Student: Here is the target, a glutaredoxin family protein from Psychrobacter: MYDDNIEVLRARVIAASTSLNSTENNNQWWLLGTSGCHLCDIAEQILAQFQSVQPITYQNVDIAEFDEALMMDFATSIPVILTPSKRLDYPFSVMDLQQLLAHN

And here is the starting binder, a nanobody: QVQLVETGGGLVQAGGSLRLSCAASGNISSLNRMGWYRQAPGKQRELVAAIKRSGSTRYADSVQGRFTISRDNAKNAVYLQMNSLTPEDTAVYFCNAIRIDRSSGPPIYPYWGQGTQVTVSS

Folding the sequences together gives this model.
Amino acid sequence: MYDDNIEVLRARVIAASTSLNSTENNNQWWLLGTSGCHLCDIAEQILAQFQSVQPITYQNVDIAEFDEALMMDFATSIPVILTPSKRLDYPFSVMDLQQLLAHN
Amino acid sequence: QVQLVETGGGLVQAGGSLRLSCAASGNISSLNRMGWYRQAPGKQRELVAAIKRSGSTRYADSVQGRFTISRDNAKNAVYLQMNSLTPEDTAVYFCNAIRIDRSSGPPIYPYWGQGTQVTVSS
């Protein structure tokens, strides 16, 4: 069952971001982060490893685009993976990504 | 620890140009977003333009194509070039910066300048 909070959160992110393609389906994974975030760079490396074995795509989203209230939802947690149904906060491994892809 | 001081405001005729400058007392290269907001009498403060640490920019629809935000890390400054000004652009313009650091408390540090008046006469 999808978490109702995630659907609301994704809608807020779309509204607050200019980096998301307005014509793109809401089925993509997003990696929420910002520039100068060392852990966000590590998360990109983990996602690259996962992509070598699973054909997923994701888009980087810079939380610096958000209003301050929405930034606060993520500022202590980035990097965060936000899927259409789940939120996954760092730390995470390739195994956690596999479980996320299986939708639980 | 960052202090922001705006300059370049003033009176200008419609169709004219102004360049606003925002000098920072700290190193702006680490700030995640810098930008300009404006507030006209009786209205809420609104975002005019922003530039992220990556260099990417965002503009309010009302200024797209007329205003350009830029950053000069060597001079520790952010600029707003305003062309084709109209009376609707009359407002106090504020420089703003945001630092995001997940390890600090608070993790979001907004900084504001004192504002500079821009008046566009017909």
């Amino acid at each position: 069952m999808y978490d109702d909070n995630i659907e609301v959160l994704r809608a807020r992110v779309i509204a607050a971001s200019t980096s998301l393609n307005s014509t793109e389906n809401n089925n993509q994974w997003w990696l929420l982060g910002t520039s100068g975030c060392h852990l966000c760079d590590i998360a990109e490396q983990i996602l690259a490893q996962f992509q070598s074995v699973q054909p997923i795509t994701y888009q980087n989203v810079d939380i610096a685009e958000f209003d301050e209230a929405l930034m606060m939802d993520f500022a202590t947690s980035i990097p965060v993976i936000l899927t259409p149904s789940k939120r996954l906060d760092y730390p995470f491994s390739v195994m956690d990504l596999q479980q996320l892809l299986a939708h639980n | 620890q960052v202090q922001l001081v705006e300059t370049g405001g003033g009176l200008v005729q419609a169709g004219g140009s102004l360049r606003l400058s925002c000098a920072a007392s700290g190193n702006i290269s680490s700030l995640n977003r810098m930008g300009w907001y404006r507030q006209a009498p009786g209205k809420q403060r609104e975002l005019v333009a922003a530039i992220k640490r990556s260099g990417s920019t965002r503009y309010a629809d009302s200024v797209q194509g007329r205003f350009t935000i830029s950053r000069d890390n060597a001079k520790n400054a952010v600029y707003l070039q305003m062309n084709s000004l109209t009376p609707e652009d009359t407002a106090v313009y504020f420089c703003n910066a945001i630092r995001i650091d997940r390890s600090s408390g608070p993790p979001i540090y907004p900084y504001w300048g004192q504002g500079t008046q821009v008046t566009v006469s017909s």

Where do they meet?

Tutor: The structures are computed, so every effect on binding is a prediction too. Numbering is sequential along each chain, with no antibody scheme. The binder's CDR1 hydrogen-bonds to target T34, S35, A64 and F66. CDR2 reaches target A16, T18, S35, D62 and E65, while CDR3 covers a largely nonpolar patch including target I63, M71, M72 and A75.

Student: Does the binder attach better after I108W?

Tutor: No, it is predicted to attach far less well. In the parent sequence, meaning the best design so far, I108 of CDR3 rests against target M71, M72 and A75. The mutant has no reliable docking position, so I can only infer that tryptophan is too bulky for this helical surface.

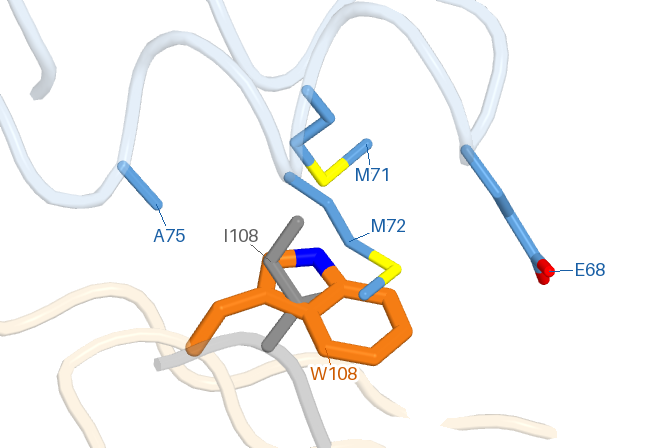
I108W beside target E68, M71, M72 and A75, with the old side chain gray, the new one orange and target residues blue. Dashes in these pictures mark polar contacts in a single prediction; the discussion ignores those that don't recur across predictions.

Student: What are K52R, R58H and P107L together likely to do to binding?

Tutor: They are expected to diminish it. In CDR2, K52 forms a salt bridge with target E65 and R58 hydrogen-bonds to the backbone of target A16. In CDR3, P107 lies against target M72, A75 and T76. The mutant's placement is uncertain, and no single substitution can be blamed.

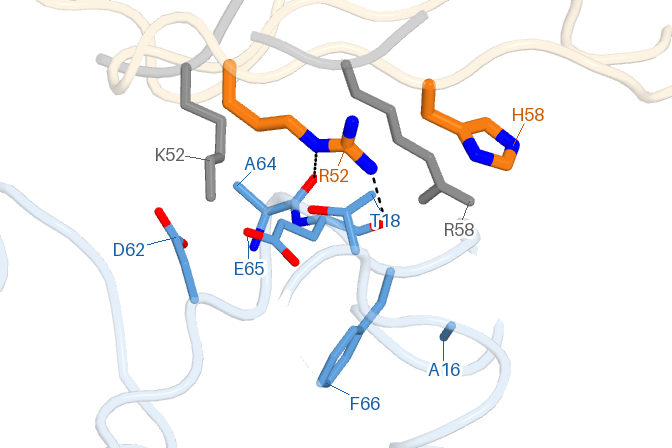
K52R and R58H near target A16, T18, D62 and E65.

Student: Consider K52F. Does it raise, lower or preserve binding?

Tutor: It raises predicted binding greatly, and this mutant becomes the parent sequence. Lysine's salt bridge with target E65 and its contact with D62 give way to phenylalanine packing against A64 and E65. Perhaps stripping water from the lysine costs more than its salt bridge repays, so an uncharged residue suits the spot better.

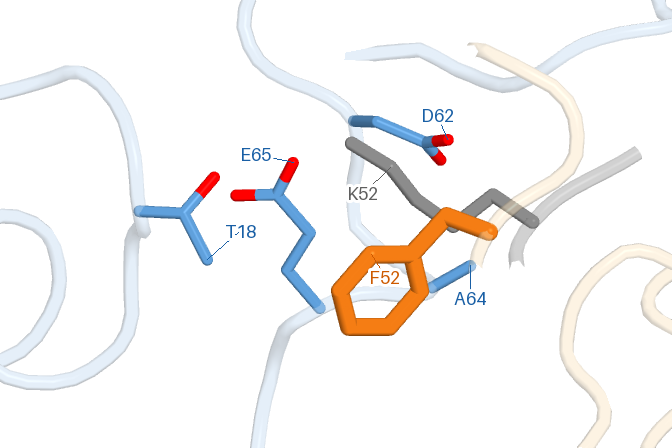
K52F among target T18, D62, A64 and E65.

Student: Is the interaction likely to be reinforced by S56T, R58Y and I108L?

Tutor: No, it is predicted to be badly undermined. Binder S56 only grazes the target, but R58 bonds to the backbone of target A16 and E65, and I108 fits against target M71, M72 and A75. No dependable complex emerges. Losing arginine's hydrogen bonds or changing the branching at 108 could each contribute.

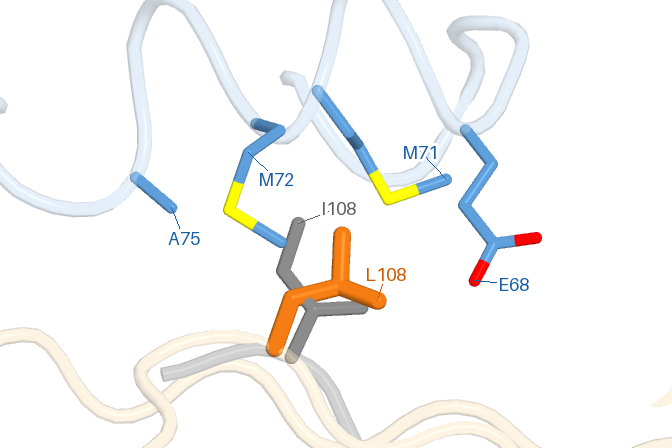
I108L beside target E68, M71, M72 and A75.

Student: Suppose I'm deciding whether to order the mutant with R53T, I100W and R102L. Does it bind better or worse than the parent sequence?

Tutor: Far worse; predicted binding drops sharply. Binder R53 touches target S35, I100 nestles among target T34, I63, A64 and M71, and R102 bonds to the target backbone at T76 and I78. The mutant cannot be placed with confidence, but tryptophan may overfill its niche, and a leucine side chain cannot donate hydrogen bonds.

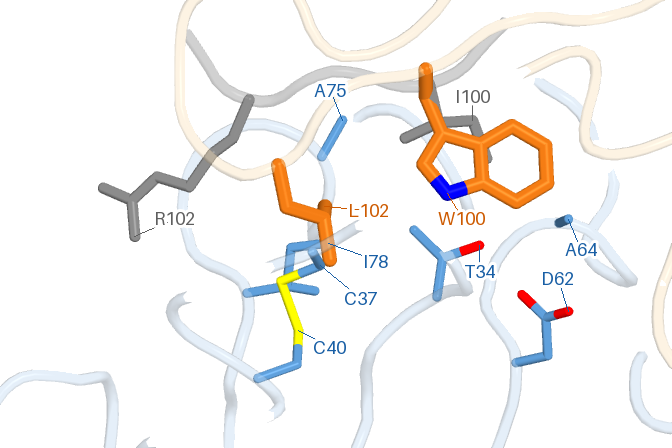
R102L and I100W laid onto the parent sequence's pose, near target T34, C37, A64, A75 and I78.

Student: Is S56R with P107A deleterious to binding?

Tutor: No, the pair is modelled as advantageous, and both enter the parent sequence. Where serine hardly reached the target, R56 stretches along its loop at T18 and S19. Binder A107 keeps proline's contact with target A75 but gives up T76. The longer reach may help, though the two effects cannot be separated.

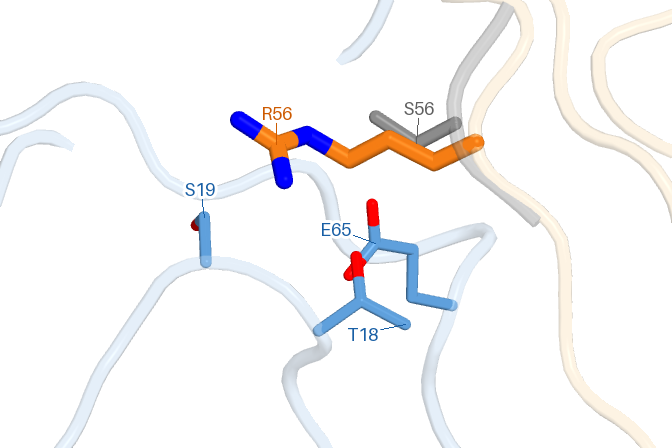
S56R beside target T18, S19 and E65.

Student: Does the binder attach better after N32H, F52V and A107H?

Tutor: No, it is expected to attach less well. In CDR1, H32 keeps asparagine's hydrogen bond to the target's S35 backbone but loses the one to T34. Binder V52 still meets target A64 and E65, position 107 shifts from target A75 to T76, and binder I98 picks up target E68. The lost bond is one plausible cause.

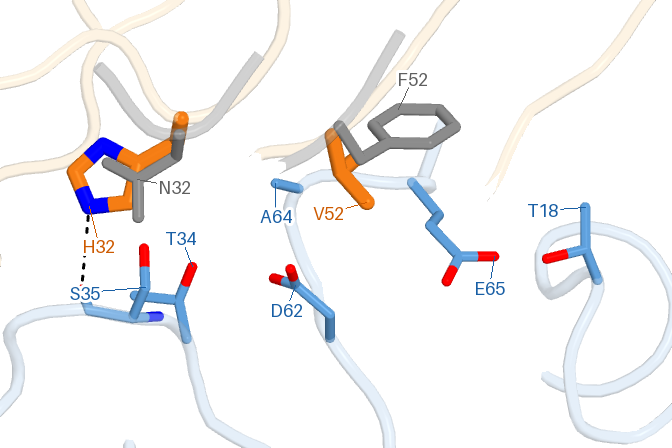
N32H and F52V near target T34, S35, A64 and E65.

Student: What is F52Y with A107V likely to do?

Tutor: It is predicted to diminish binding greatly. Y52 keeps the packing on target A64 and E65, and V107 touches target T76 as well as A75. Binder R53 gains a bond to the target's S35 backbone, while binder R33 stops packing against target A64. These small shifts don't explain so large a loss.

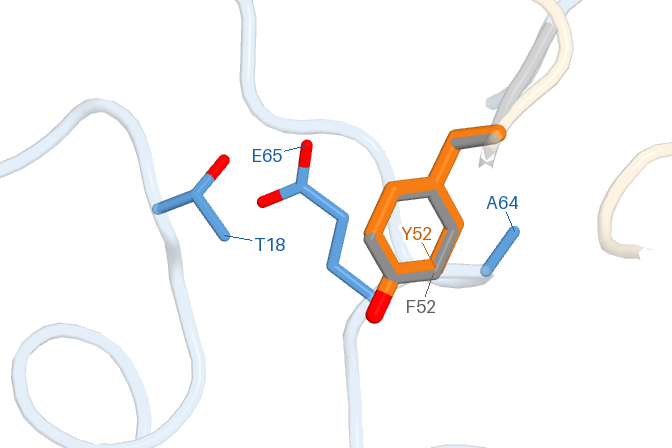
F52Y beside target T18, A64 and E65.

Student: Consider N32S. Does it raise, lower or preserve binding?

Tutor: It lowers computed binding steeply. Binder N32 hydrogen-bonds to target T34 and the S35 backbone, whereas serine merely brushes them and A64. Serine is polar too, but it is probably too short to bridge the partners that asparagine's amide reaches.

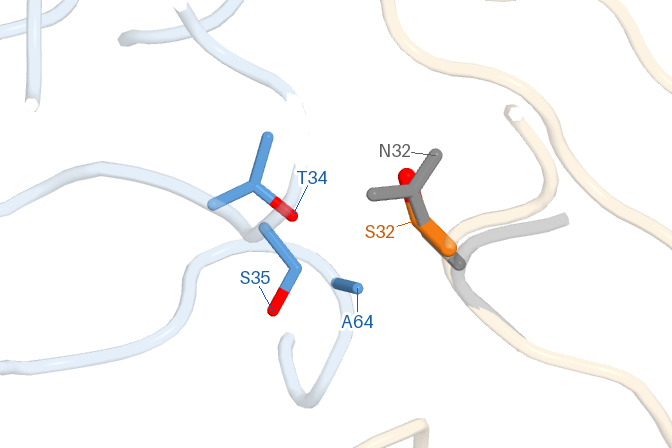
N32S near target T34, S35 and A64.

Student: Is the interaction likely to be reinforced by R33L?

Tutor: No, it is expected to be severely undermined. R33 of CDR1 lies against target A64 and bonds to the backbone of A64 and F66. With leucine, no convincing bound arrangement appears. Backbone carbonyls accept hydrogen bonds, so replacing a donor with a hydrocarbon probably removes an anchor.

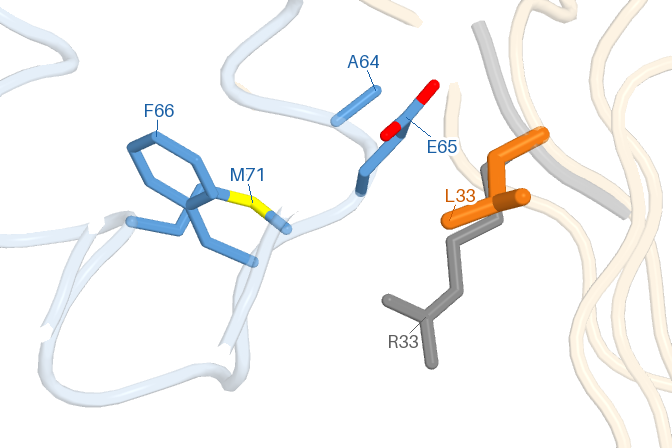
R33L laid onto the parent sequence's pose, near target A64, E65, F66 and M71.

Student: If I order R58E, should it bind better or worse than the parent sequence?

Tutor: Much worse; modelled binding drops. Arginine's bonds to the backbone of target A16 and E65 vanish, leaving glutamate resting on T18, and binder R56 loses target S19. A carboxylate cannot donate to those carbonyls, and target E65 may also repel it.

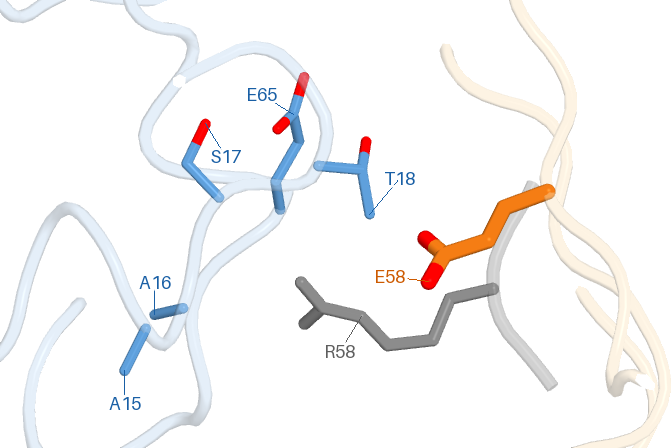
R58E near target A16, T18 and E65.

Student: Is F52T deleterious?

Tutor: No, it is predicted to be neutral, so the parent sequence keeps F52. Threonine covers the same target residues, A64 and E65, and binder R56 gains contact with that glutamate. A ring seems unnecessary, which suggests that the earlier gain owes much to removing lysine.

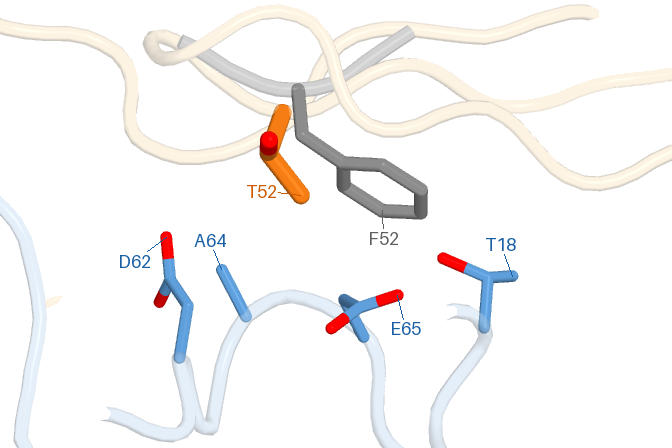
F52T among target T18, D62, A64 and E65.

Student: Does the binder attach better after S54I?

Tutor: No, it is computed to attach less well. S54 of CDR2 skims target E65, and isoleucine only skims target S35. Binder R53 gains a bond to the target's S35 backbone, but binder R56 loses target S19. The substitution may disturb the loop while burying little of its own greasy surface.

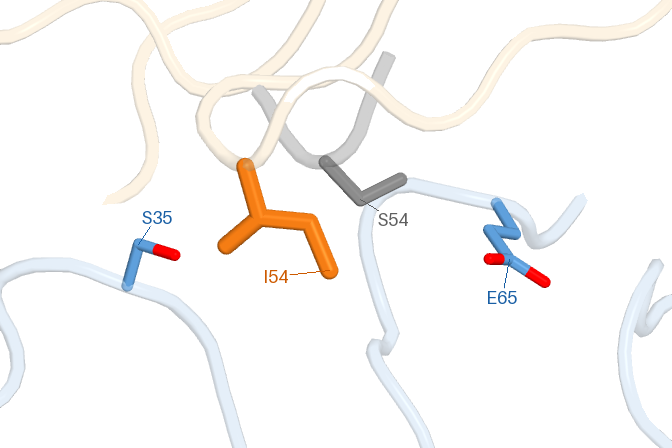
S54I near target S35 and E65.

Student: What are R56K, T57L and I100S likely to do?

Tutor: They are expected to diminish binding heavily, with no trustworthy pose. Binder T57 has little contact to lose, but R56 lies along target T18 and S19, and I100 fills the space among target T34, I63, A64 and M71. Serine probably leaves that space underfilled, although its share of the loss is unknown.

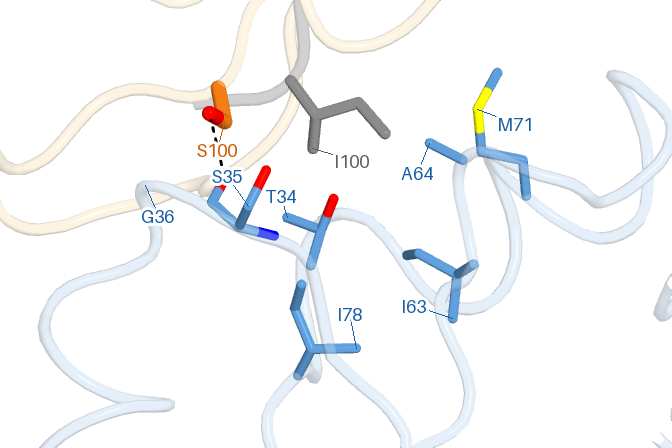
I100S among target T34, I63, A64 and M71.

Student: Consider F52Y alone. Does it raise, lower or preserve binding?

Tutor: It roughly preserves predicted binding, and F52 stays. Tyrosine also meets target A64 and E65, with the same shifts at binder R33 and R53 as when paired with A107V. That points to valine at 107, alone or in combination, as the source of that pair's loss.

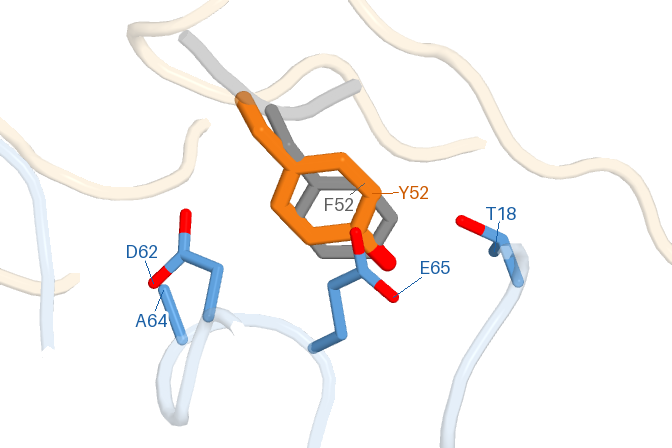
F52Y among target T18, D62, A64 and E65.

Student: Is the interaction likely to be reinforced by R53L, R58K and G105R?

Tutor: Yes, it is predicted to be reinforced, and all three join the parent sequence. L53 touches target S35 as arginine did. K58 retains the bonds to the backbone of target A16 and E65 and adds packing on T18. In CDR3, G105 grazed target T76, R105 finds no lasting partner, and R102 stops packing there. The added T18 contact may help, but no substitution is isolated.

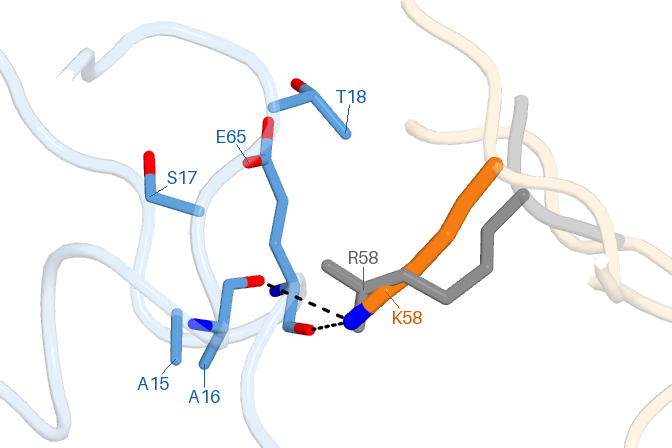
R58K near target A16, T18 and E65.

Student: If I order R102Q, should it bind better or worse than the parent sequence?

Tutor: Far worse; expected binding falls. Binder R102 lies against target L39 and I78 and hydrogen-bonds to the backbone of T76 and I78. Glutamine touches target C37 and I78 but makes neither bond, probably because it lacks arginine's reach and array of donors.

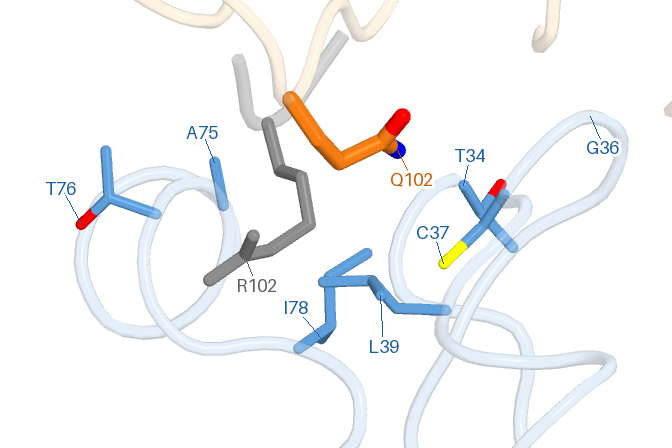
R102Q near target C37, L39, T76 and I78.

Student: Which design is best overall?

Tutor: The one carrying K52F, R53L, S56R, R58K, G105R and P107A, with a confidently modelled interface and far better predicted binding than the start: QVQLVETGGGLVQAGGSLRLSCAASGNISSLNRMGWYRQAPGKQRELVAAIFLSGRTKYADSVQGRFTISRDNAKNAVYLQMNSLTPEDTAVYFCNAIRIDRSSRPAIYPYWGQGTQVTVSS

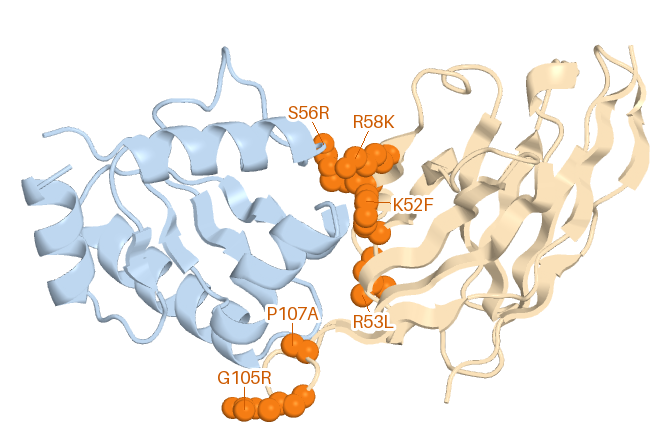
The final complex, with the target pale blue, the binder pale orange and side chains that differ from the start as orange spheres.

Student: What does this target want from a binder?

Tutor: The predictions favor hydrogen-bond donors that reach its backbone: binder N32 for target S35, R33 for target A64 and F66, lysine or arginine at 58 for target A16 and E65, and R102 for target T76 and I78. They also favor keeping the binder's isoleucines at 100 and 108 against the nonpolar patch around target M71.

At binder 52, uncharged phenylalanine, tyrosine and threonine fare about equally. Binder R56, which in the final model bonds to target T18 and forms a salt bridge with target E65, is favored together with a small alanine at binder 107.

On the binder, the predictions argue against lysine at 52, an acid at 58, isoleucine at 54, tryptophan at 108, probably valine at 107, and shorter side chains that give up the hydrogen bonds at 32, 33 or 102.